# Side-chain changes in a minibinder for a Trp operon repressor homolog

Target, Trp operon repressor homolog: MEKDDWQQTVNFIQQAFNHNYQFDVLKLLLTPDERNALITRVKIVHALLDGSINQRQLKEHLGIGIATVTRGSNSLKEVSADFRTWLEQTLIDKNHVDEHNQ

Starting binder: DIVYELIKKLEEIDDGDYDEMKELLDDFGEEMDDDDFDELIEWLEDHIEDWERNYAGNVLGDYMIEFFEAIRDELKKLQ

The two are predicted to dock like this:
Amino acid sequence: MEKDDWQQTVNFIQQAFNHNYQFDVLKLLLTPDERNALITRVKIVHALLDGSINQRQLKEHLGIGIATVTRGSNSLKEVSADFRTWLEQTLIDKNHVDEHNQ
Amino acid sequence: DIVYELIKKLEEIDDGDYDEMKELLDDFGEEMDDDDFDELIEWLEDHIEDWERNYAGNVLGDYMIEFFEAIRDELKKLQ
């Protein structure tokens, strides 16, 4: 992957998000299947970071293949420590206002 | 390489579809020799160790470990 082209693509996506075109740009760049893959990847990353998601919840969303879960795990192992901390804060901690410290 | 081809197909199985897994192993096992079985079992044991190190006790992690263990155990029966 060309590094300069990748950066330019990311900058374009960021510009779209900054102008409140986040859904528009994702629909422009990704097929419906690719968007579903993103949704699934985020769910898998969340489940791997937060051990409280039960197996019944995963079975209710059948269609998660072994390769899909494995790729999520491999991607998570490659992230930086700072980014992993942000992921844990974003996906586990307090997107919901259920603070036990309040 | 028959081992790599089998690994690719195993990775496409929906989680927990043991019938599909067994059918795939039966089909490939007819063409695999003892070295092929040993190679795949070693790959699985390395995978299981890595998953245990990273995810033991995690609900999804334990589920994946159980599936990998089922694949390894089925391969040992076929060998």
């Amino acid at each position: 992957m060309e590094k300069d082209d990748w950066q330019q693509t990311v900058n374009f996506i960021q510009q779209a998000f900054n102008h409140n075109y986040q859904f528009d740009v994702l629909k422009l760049l990704l097929t419906p299947d690719e968007r579903n893959a993103l949704i699934t990847r985020v769910k898998i990353v969340h489940a791997l970071l937060d051990g409280s998601i039960n197996q019944r919840q995963l079975k209710e969303h059948l269609g998660i293949g072994i390769a899909t879960v494995t790729r999520g795990s491999n991607s998570l192992k490659e992230v930086s420590a700072d980014f992993r901390t942000w992921l844990e804060q974003t996906l586990i901690d307090k997107n919901h206002v259920d603070e036990h410290n309040q | 390489d028959i081992v790599y081809e089998l690994i690719k197909k195993l990775e496409e199985i929906d989680d927990g579809d043991y019938d599909e897994m067994k059918e795939l192993l039966d089909d490939f096992g007819e063409e695999m020799d003892d070295d092929d079985f040993d190679e795949l079992i070693e790959w699985l044991e390395d995978h299981i160790e890595d998953w245990e190190r990273n995810y033991a006790g995690n609900v999804l992690g334990d589920y994946m470990i159980e599936f990998f263990e089922a694949i390894r155990d089925e391969l040992k029966k076929l060998q």

All structures and binding effects here are computed predictions, not measurements.

## Mutant 1

Modeling suggests that, with E11Y and D15V, the binder gains affinity. The start has no reliable placement, but now binder Tyr11 (helix 1) and Val15 (the following loop) both touch target Ile66 and form backbone hydrogen bonds with target Ala67 and Ile64, respectively. Shedding charge beside this greasy patch may help. This mutant becomes the incumbent.

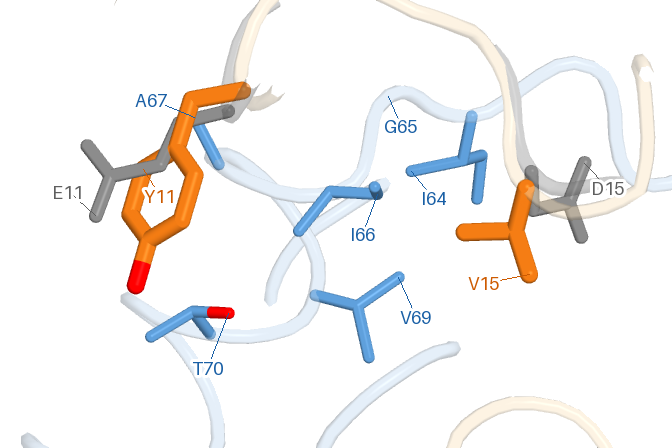
E11Y and D15V near target Ile64, Ile66 and Ala67, with old side chains gray, new ones orange and target residues blue. The close-ups each come from a single predicted structure, whose polar contacts are dashed; the text follows the consensus of the predictions, so the two can differ.

## Mutant 2

The predicted outcome of L60I and E66K, both in helix 4, is a large loss of binding. Binder Leu60 rests against target Ala47, Leu48 and Val69, while binder Glu66 has no consistent partner. The mutant cannot be placed reliably, perhaps because isoleucine's branching fits poorly, though the charge reversal could also matter.

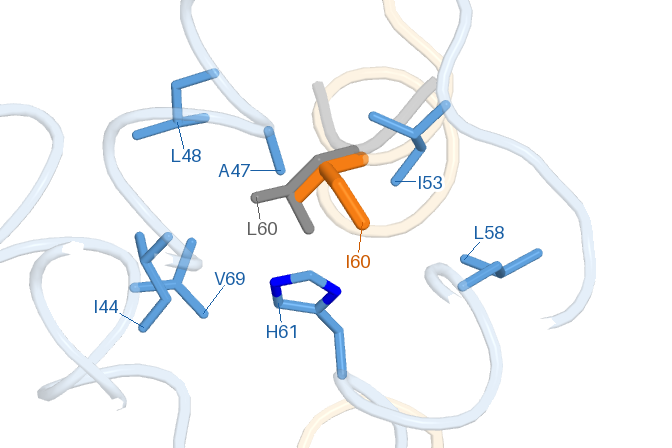
L60I near target Ala47, Leu48 and Val69.

## Mutant 3

W51F with Y63E is worth a look, because it improves predicted binding. In helix 3, the smaller ring at binder position 51 moves from target Ser73 to hydrophobic Val69. In helix 4, Glu63 trades tyrosine's contacts with target Leu58 and Leu62 for polar Asn54 and Gln55, hydrogen-bonding to the latter's backbone. Binder Val59 also settles onto target Gly51, Ser52 and Asn54. Either change could be responsible, and both join the incumbent.

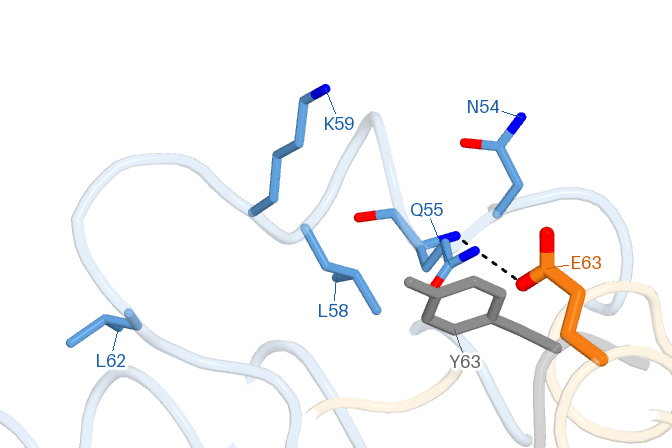
Y63E near target Asn54, Gln55, Leu58 and Leu62.

## Mutant 4

Swap in D50S and F67I and the binder ends up far weaker in the model, with no dependable pose. Serine cannot keep the salt bridge from binder Asp50 (helix 3) to target Lys77, and isoleucine replaces the helix 4 ring that leans on target Ile66. Either loss could be costly.

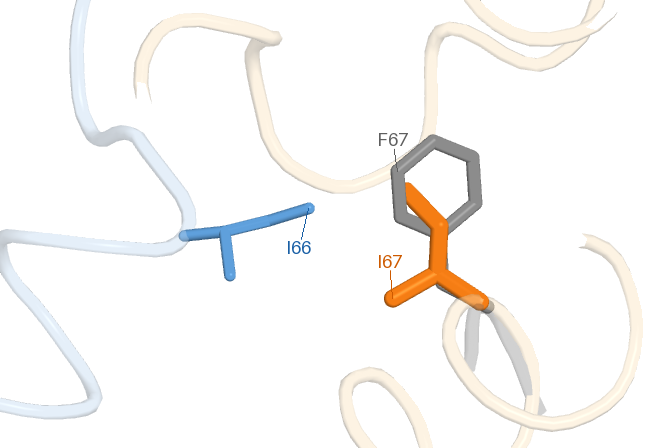
F67I beside target Ile66.

## Mutant 5

Modeling suggests that, with Y11A and Y55L, the binder loses much of its affinity. Binder Tyr11 lies against target Ile66 and Ala67. Binder Tyr55, in a loop, touches target Leu48 and hydrogen-bonds to Ser73, a bond leucine's side chain cannot make. With both rings gone, no clear pose remains.

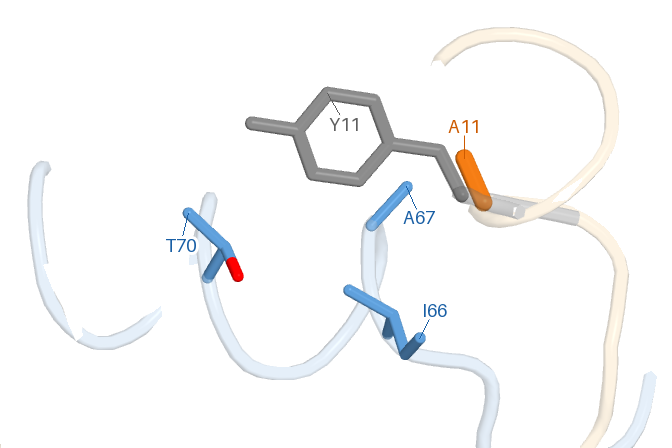
Y11A near target Ile66 and Ala67.

## Mutant 6

The predicted outcome of I71F is a loss of binding. Binder Ile71, in helix 4, only grazes target Ile66, and phenylalanine finds no lasting partner. Binder Leu10 reaches Ile66, but Tyr11 loses its backbone bond there and Val59 leaves target Gly51 and Ser52. The added bulk may disturb the binder's own packing.

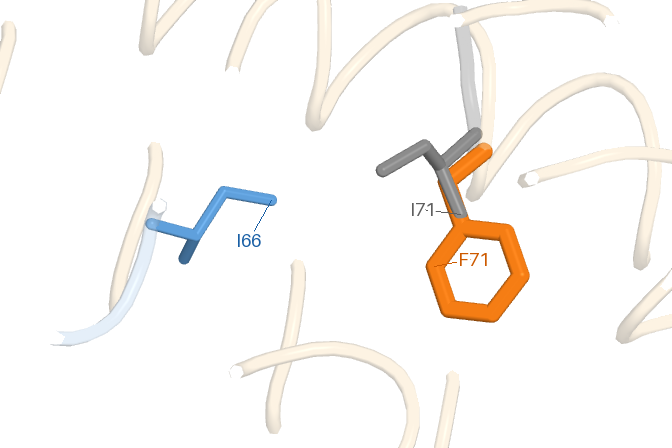
I71F near target Ile66.

## Mutant 7

Y11E is worth a look, because it strengthens predicted binding. Restoring the binder's original glutamate sacrifices packing against target Ile66 but preserves the backbone bonds to Ile66 and Ala67, and binder Phe51 gains target Thr70. The ring is evidently dispensable, which suggests that D15V drove the first gain. This is the new incumbent.

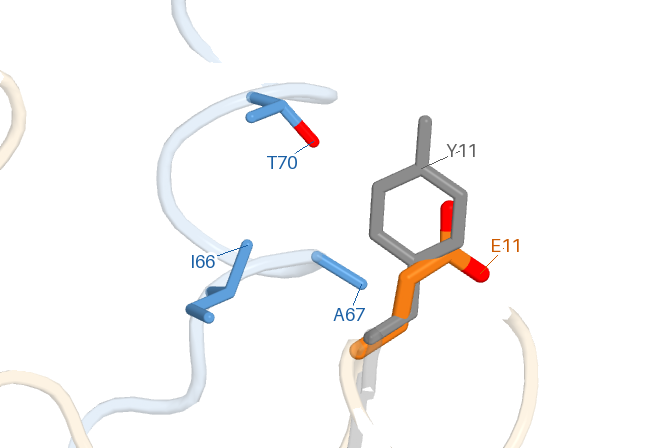
Y11E near target Ile66, Ala67 and Thr70.

## Mutant 8

Swap in I13V, N54Y, V59L and L60K and the binder ends up with far weaker predicted binding and no settled pose. In the incumbent, loop residue Ile13 bonds to the backbone of target Ile66, Asn54 brushes target Lys77, and Val59 covers the target's Gly51–Asn54 loop. Binder Leu60 sits among target Leu48, Gln55, Leu58 and Val69. Charged lysine in that mostly oily site is a plausible culprit, though it is not isolated.

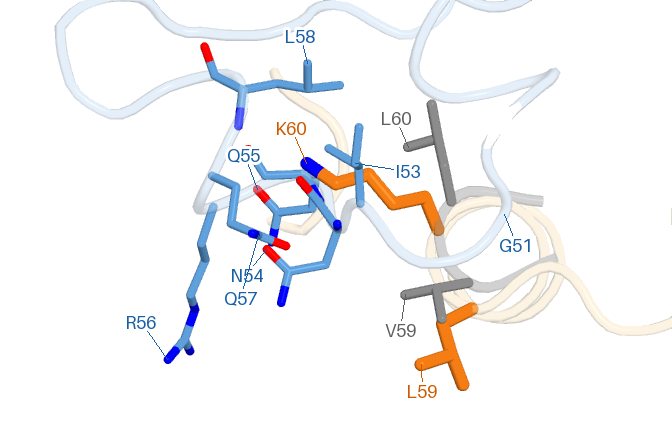
V59L and L60K, overlaid on the earlier pose, near target Gly51, Ile53, Gln55 and Leu58.

## Mutant 9

Modeling suggests that, with N54H, the binder retains about the same affinity. This helix 3 position goes from skimming target Lys77 to resting against it, apparently adding little. The incumbent stays.

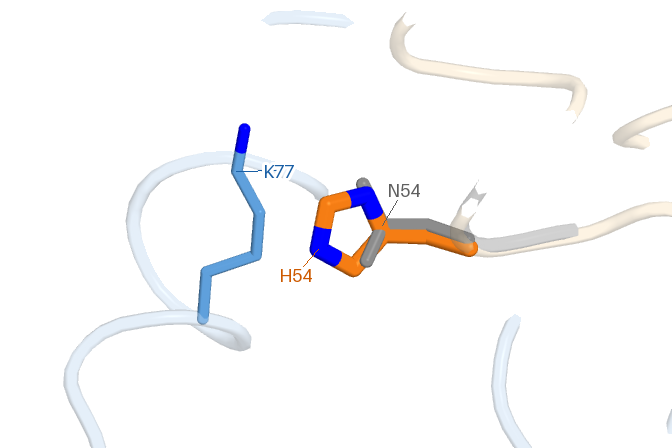
N54H beside target Lys77.

## Mutant 10

The predicted outcome of V59R and F67S is a steep drop in binding. Binder Arg59 keeps the backbone bond to target Gly51 but loses Ile53, and Ser67 hardly reaches target Ile66. Binder Phe51 also leaves target Thr70. New contacts from binder Val15 and Leu60 seem unable to offset replacing hydrophobic side chains with polar ones.

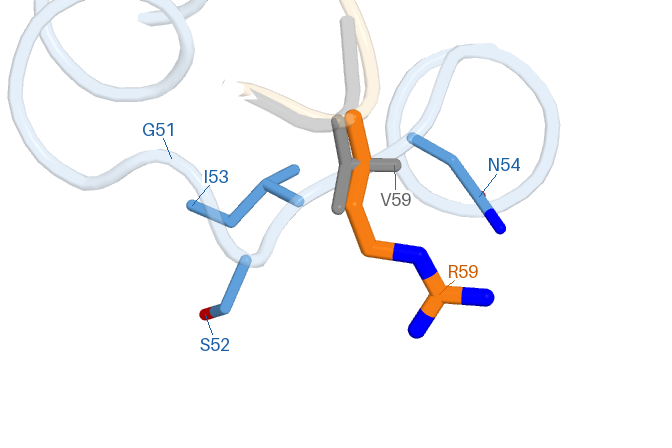
V59R against the target loop from Gly51 to Asn54.

## Mutant 11

N58D with F67Y is worth a look, because it severely impairs predicted binding, leaving no trustworthy pose. The binder's loop residue Asn58 hydrogen-bonds to the backbone of target Ala47 and Leu48, probably as a donor, a role charged aspartate cannot fill. Tyrosine may also bring an unwelcome hydroxyl near target Ile66.

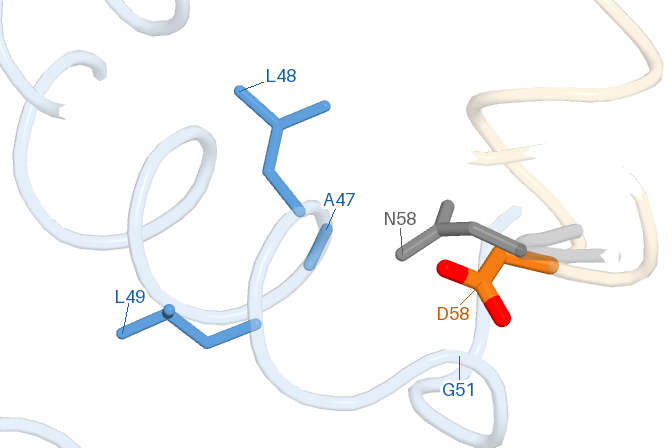
N58D near target Ala47, Leu48 and Gly51.

## Mutant 12

Swap in V15A and the binder ends up weaker in the model. Binder Ala15 keeps the backbone bond to target Ile64 and adds one to target Lys59, but no longer reaches Ile66. Binder Leu60 also loses target Val69. Valine's hydrophobic bulk appears to matter beyond its backbone bonding.

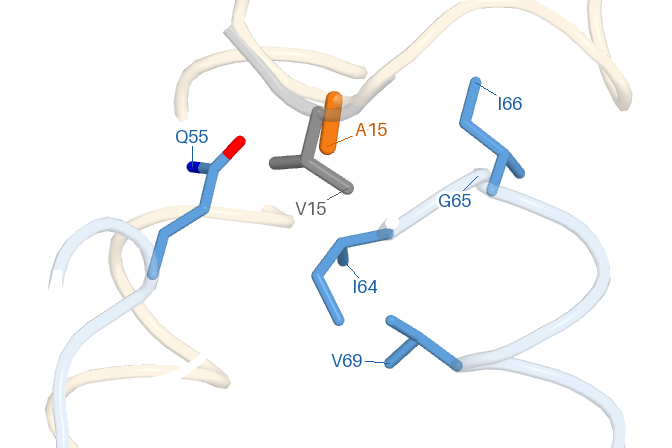
V15A near target Ile64, Ile66 and Val69.

## Mutant 13

Modeling suggests that, with E11D, F51Y, E63M and F67Y, affinity falls sharply. Binder Asp11 and Ile13 lose their backbone bonds to the target's Ile66–Ala67 segment, and Met63 loses the bond to target Gln55. Binder Tyr51 gains a hydrogen bond to target Thr70, and Tyr67 still touches Ile66. The lost bonds may explain the fall, but no single change can be blamed.

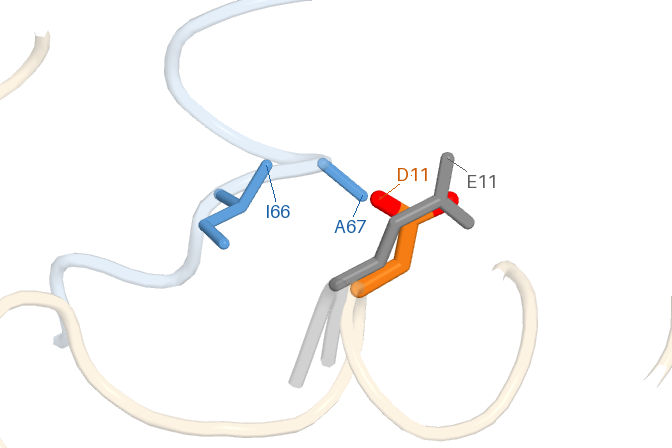
E11D near target Ile66 and Ala67.

## Mutant 14

The predicted outcome of I13H and D14Y, both in the binder's first loop, is a major loss of binding. His13 preserves the backbone bond to target Ile66, but Tyr14 only skims target Gly63 and Ile64, where aspartate sits closely. Binder Val59, Leu60 and Glu63 each lose some packing, suggesting that the bulkier loop unsettles the interface.

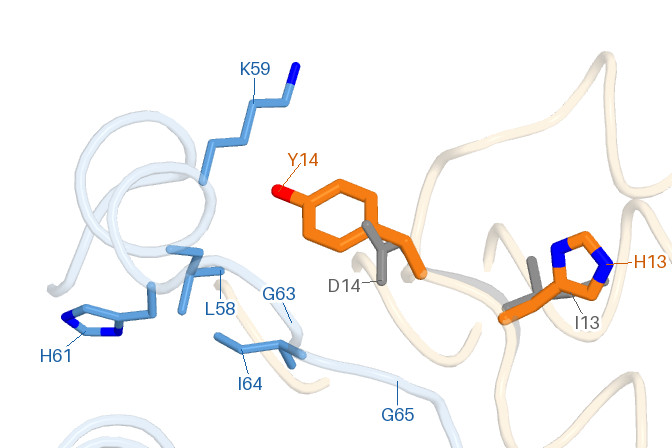
I13H and D14Y near target Gly63, Ile64 and Gly65.

## Mutant 15

D14N is worth a look, because it leaves predicted binding essentially unchanged. Binder Asn14 stays against target Gly63 and Ile64 and adds a hydrogen bond to the backbone of target Leu62. Compact polar shape may matter more here than charge. The incumbent keeps aspartate.

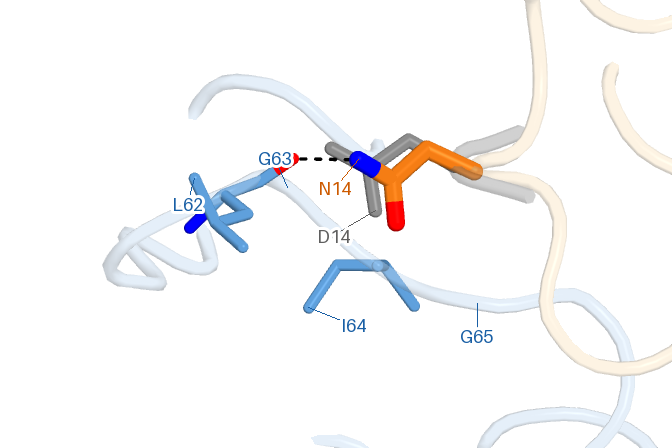
D14N near target Leu62, Gly63 and Ile64.

## Mutant 16

Swap in D14P and E63Y and the binder ends up far weaker by prediction. The pose shifts: binder Pro14 drifts toward the target's Gly51–Asn54 loop, and Tyr63 moves from target Asn54 and Gln55 to Leu48. Proline may distort the binder's loop. Tyr63 allowed a clear pose earlier, so it seems unlikely to explain everything.

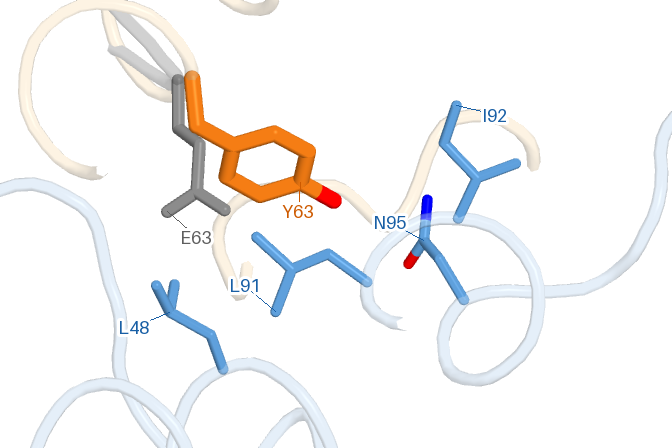
E63Y near target Leu48, Leu91 and Ile92, with the old binder overlaid on the new pose.

## Mutant 17

Modeling suggests that, with Y18D, N54H, A56P and K76R, the binder gains affinity. Only binder His54 holds a target contact, with Lys77, and that change was neutral alone. Asp18 (helix 2), Pro56 (a loop) and Arg76 (helix 4) have no regular target partners. Binder Val15 gains a backbone bond to target Gln55, while Asn58 loses its bond to target Ala47. The contacts do not clearly explain the gain, though proline might stiffen its loop. All four changes join the incumbent.

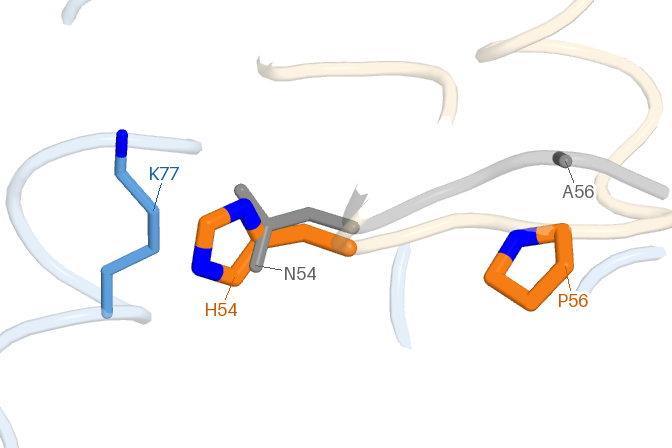
N54H and A56P near target Lys77.

## Mutant 18

The predicted outcome of N58S and E63Y is a large loss of binding, with no convincing pose. Serine may be too short to reach the backbone of target Leu48 as binder Asn58 does, and tyrosine replaces the glutamate that bonds to target Gln55.

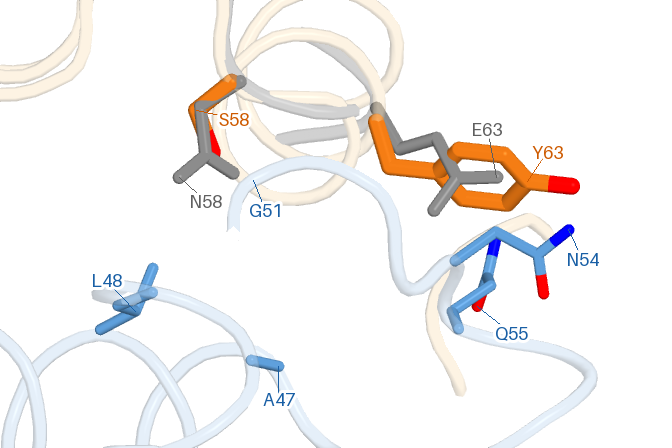
N58S and E63Y, overlaid on the earlier pose, near target Leu48, Asn54 and Gln55.

## Mutant 19

H47N is worth a look, because it makes no real difference to predicted binding. Either side chain at this helix 3 position just brushes target Thr70, so little seems at stake. The incumbent stays.

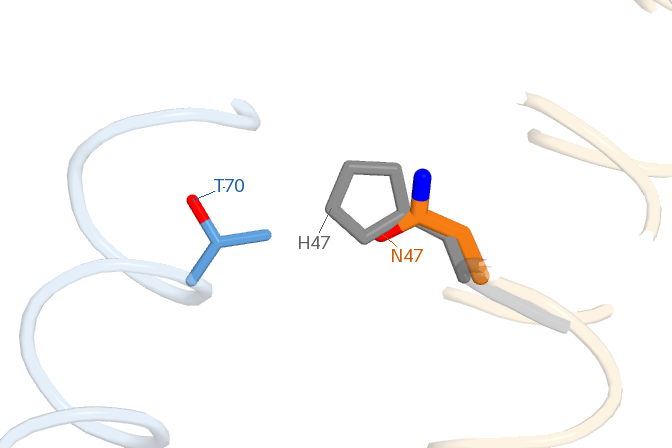
H47N near target Thr70.

## What this target wants

The best design is mutant 17, carrying D15V, Y18D, W51F, N54H, A56P, Y63E and K76R. Its modeled interface is confident, and its predicted binding is far better than the start's.

Final binder: DIVYELIKKLEEIDVGDDDEMKELLDDFGEEMDDDDFDELIEWLEDHIEDFERHYPGNVLGDEMIEFFEAIRDELRKLQ

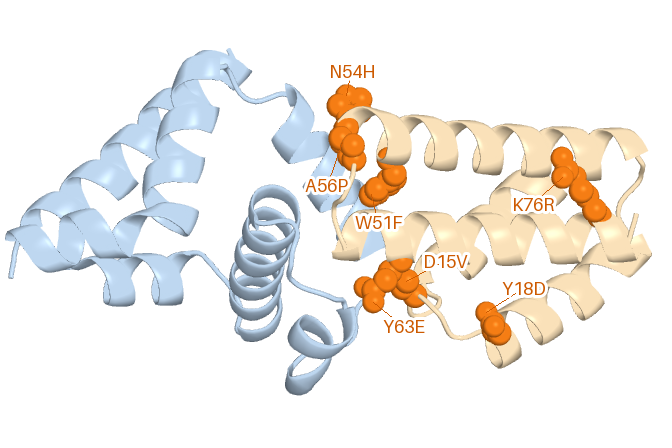
The final complex, with the target pale blue, the binder pale orange and side chains that differ from the start as orange spheres.

The predictions favor hydrophobic cover for target Ile66, supplied by binder Val15, Met64, Phe67 and Phe68, alongside backbone bonds from binder Glu11, Ile13 and Val15 to the target's Ile64–Ala67 stretch. They also favor binder Leu60 against target Leu48, Leu58 and Val69, Phe51 against Val69 and Thr70, and compact Val59 on the Gly51–Asn54 loop.

Around this core, the favored design pairs binder Asn58 with the backbone of target Leu48, Glu63 with that of Gln55, Tyr55 with Ser73, and Asp50 with Lys77. Binder position 14 suits a small polar residue, and in the final model Asp14 forms a salt bridge with target Lys59.

The predictions argue against shrinking binder Val15 or enlarging Ile71. They also disfavor replacing Asn58, Val59, Leu60 or Phe67, or putting tyrosine or proline at position 14, though that evidence comes only from combined changes.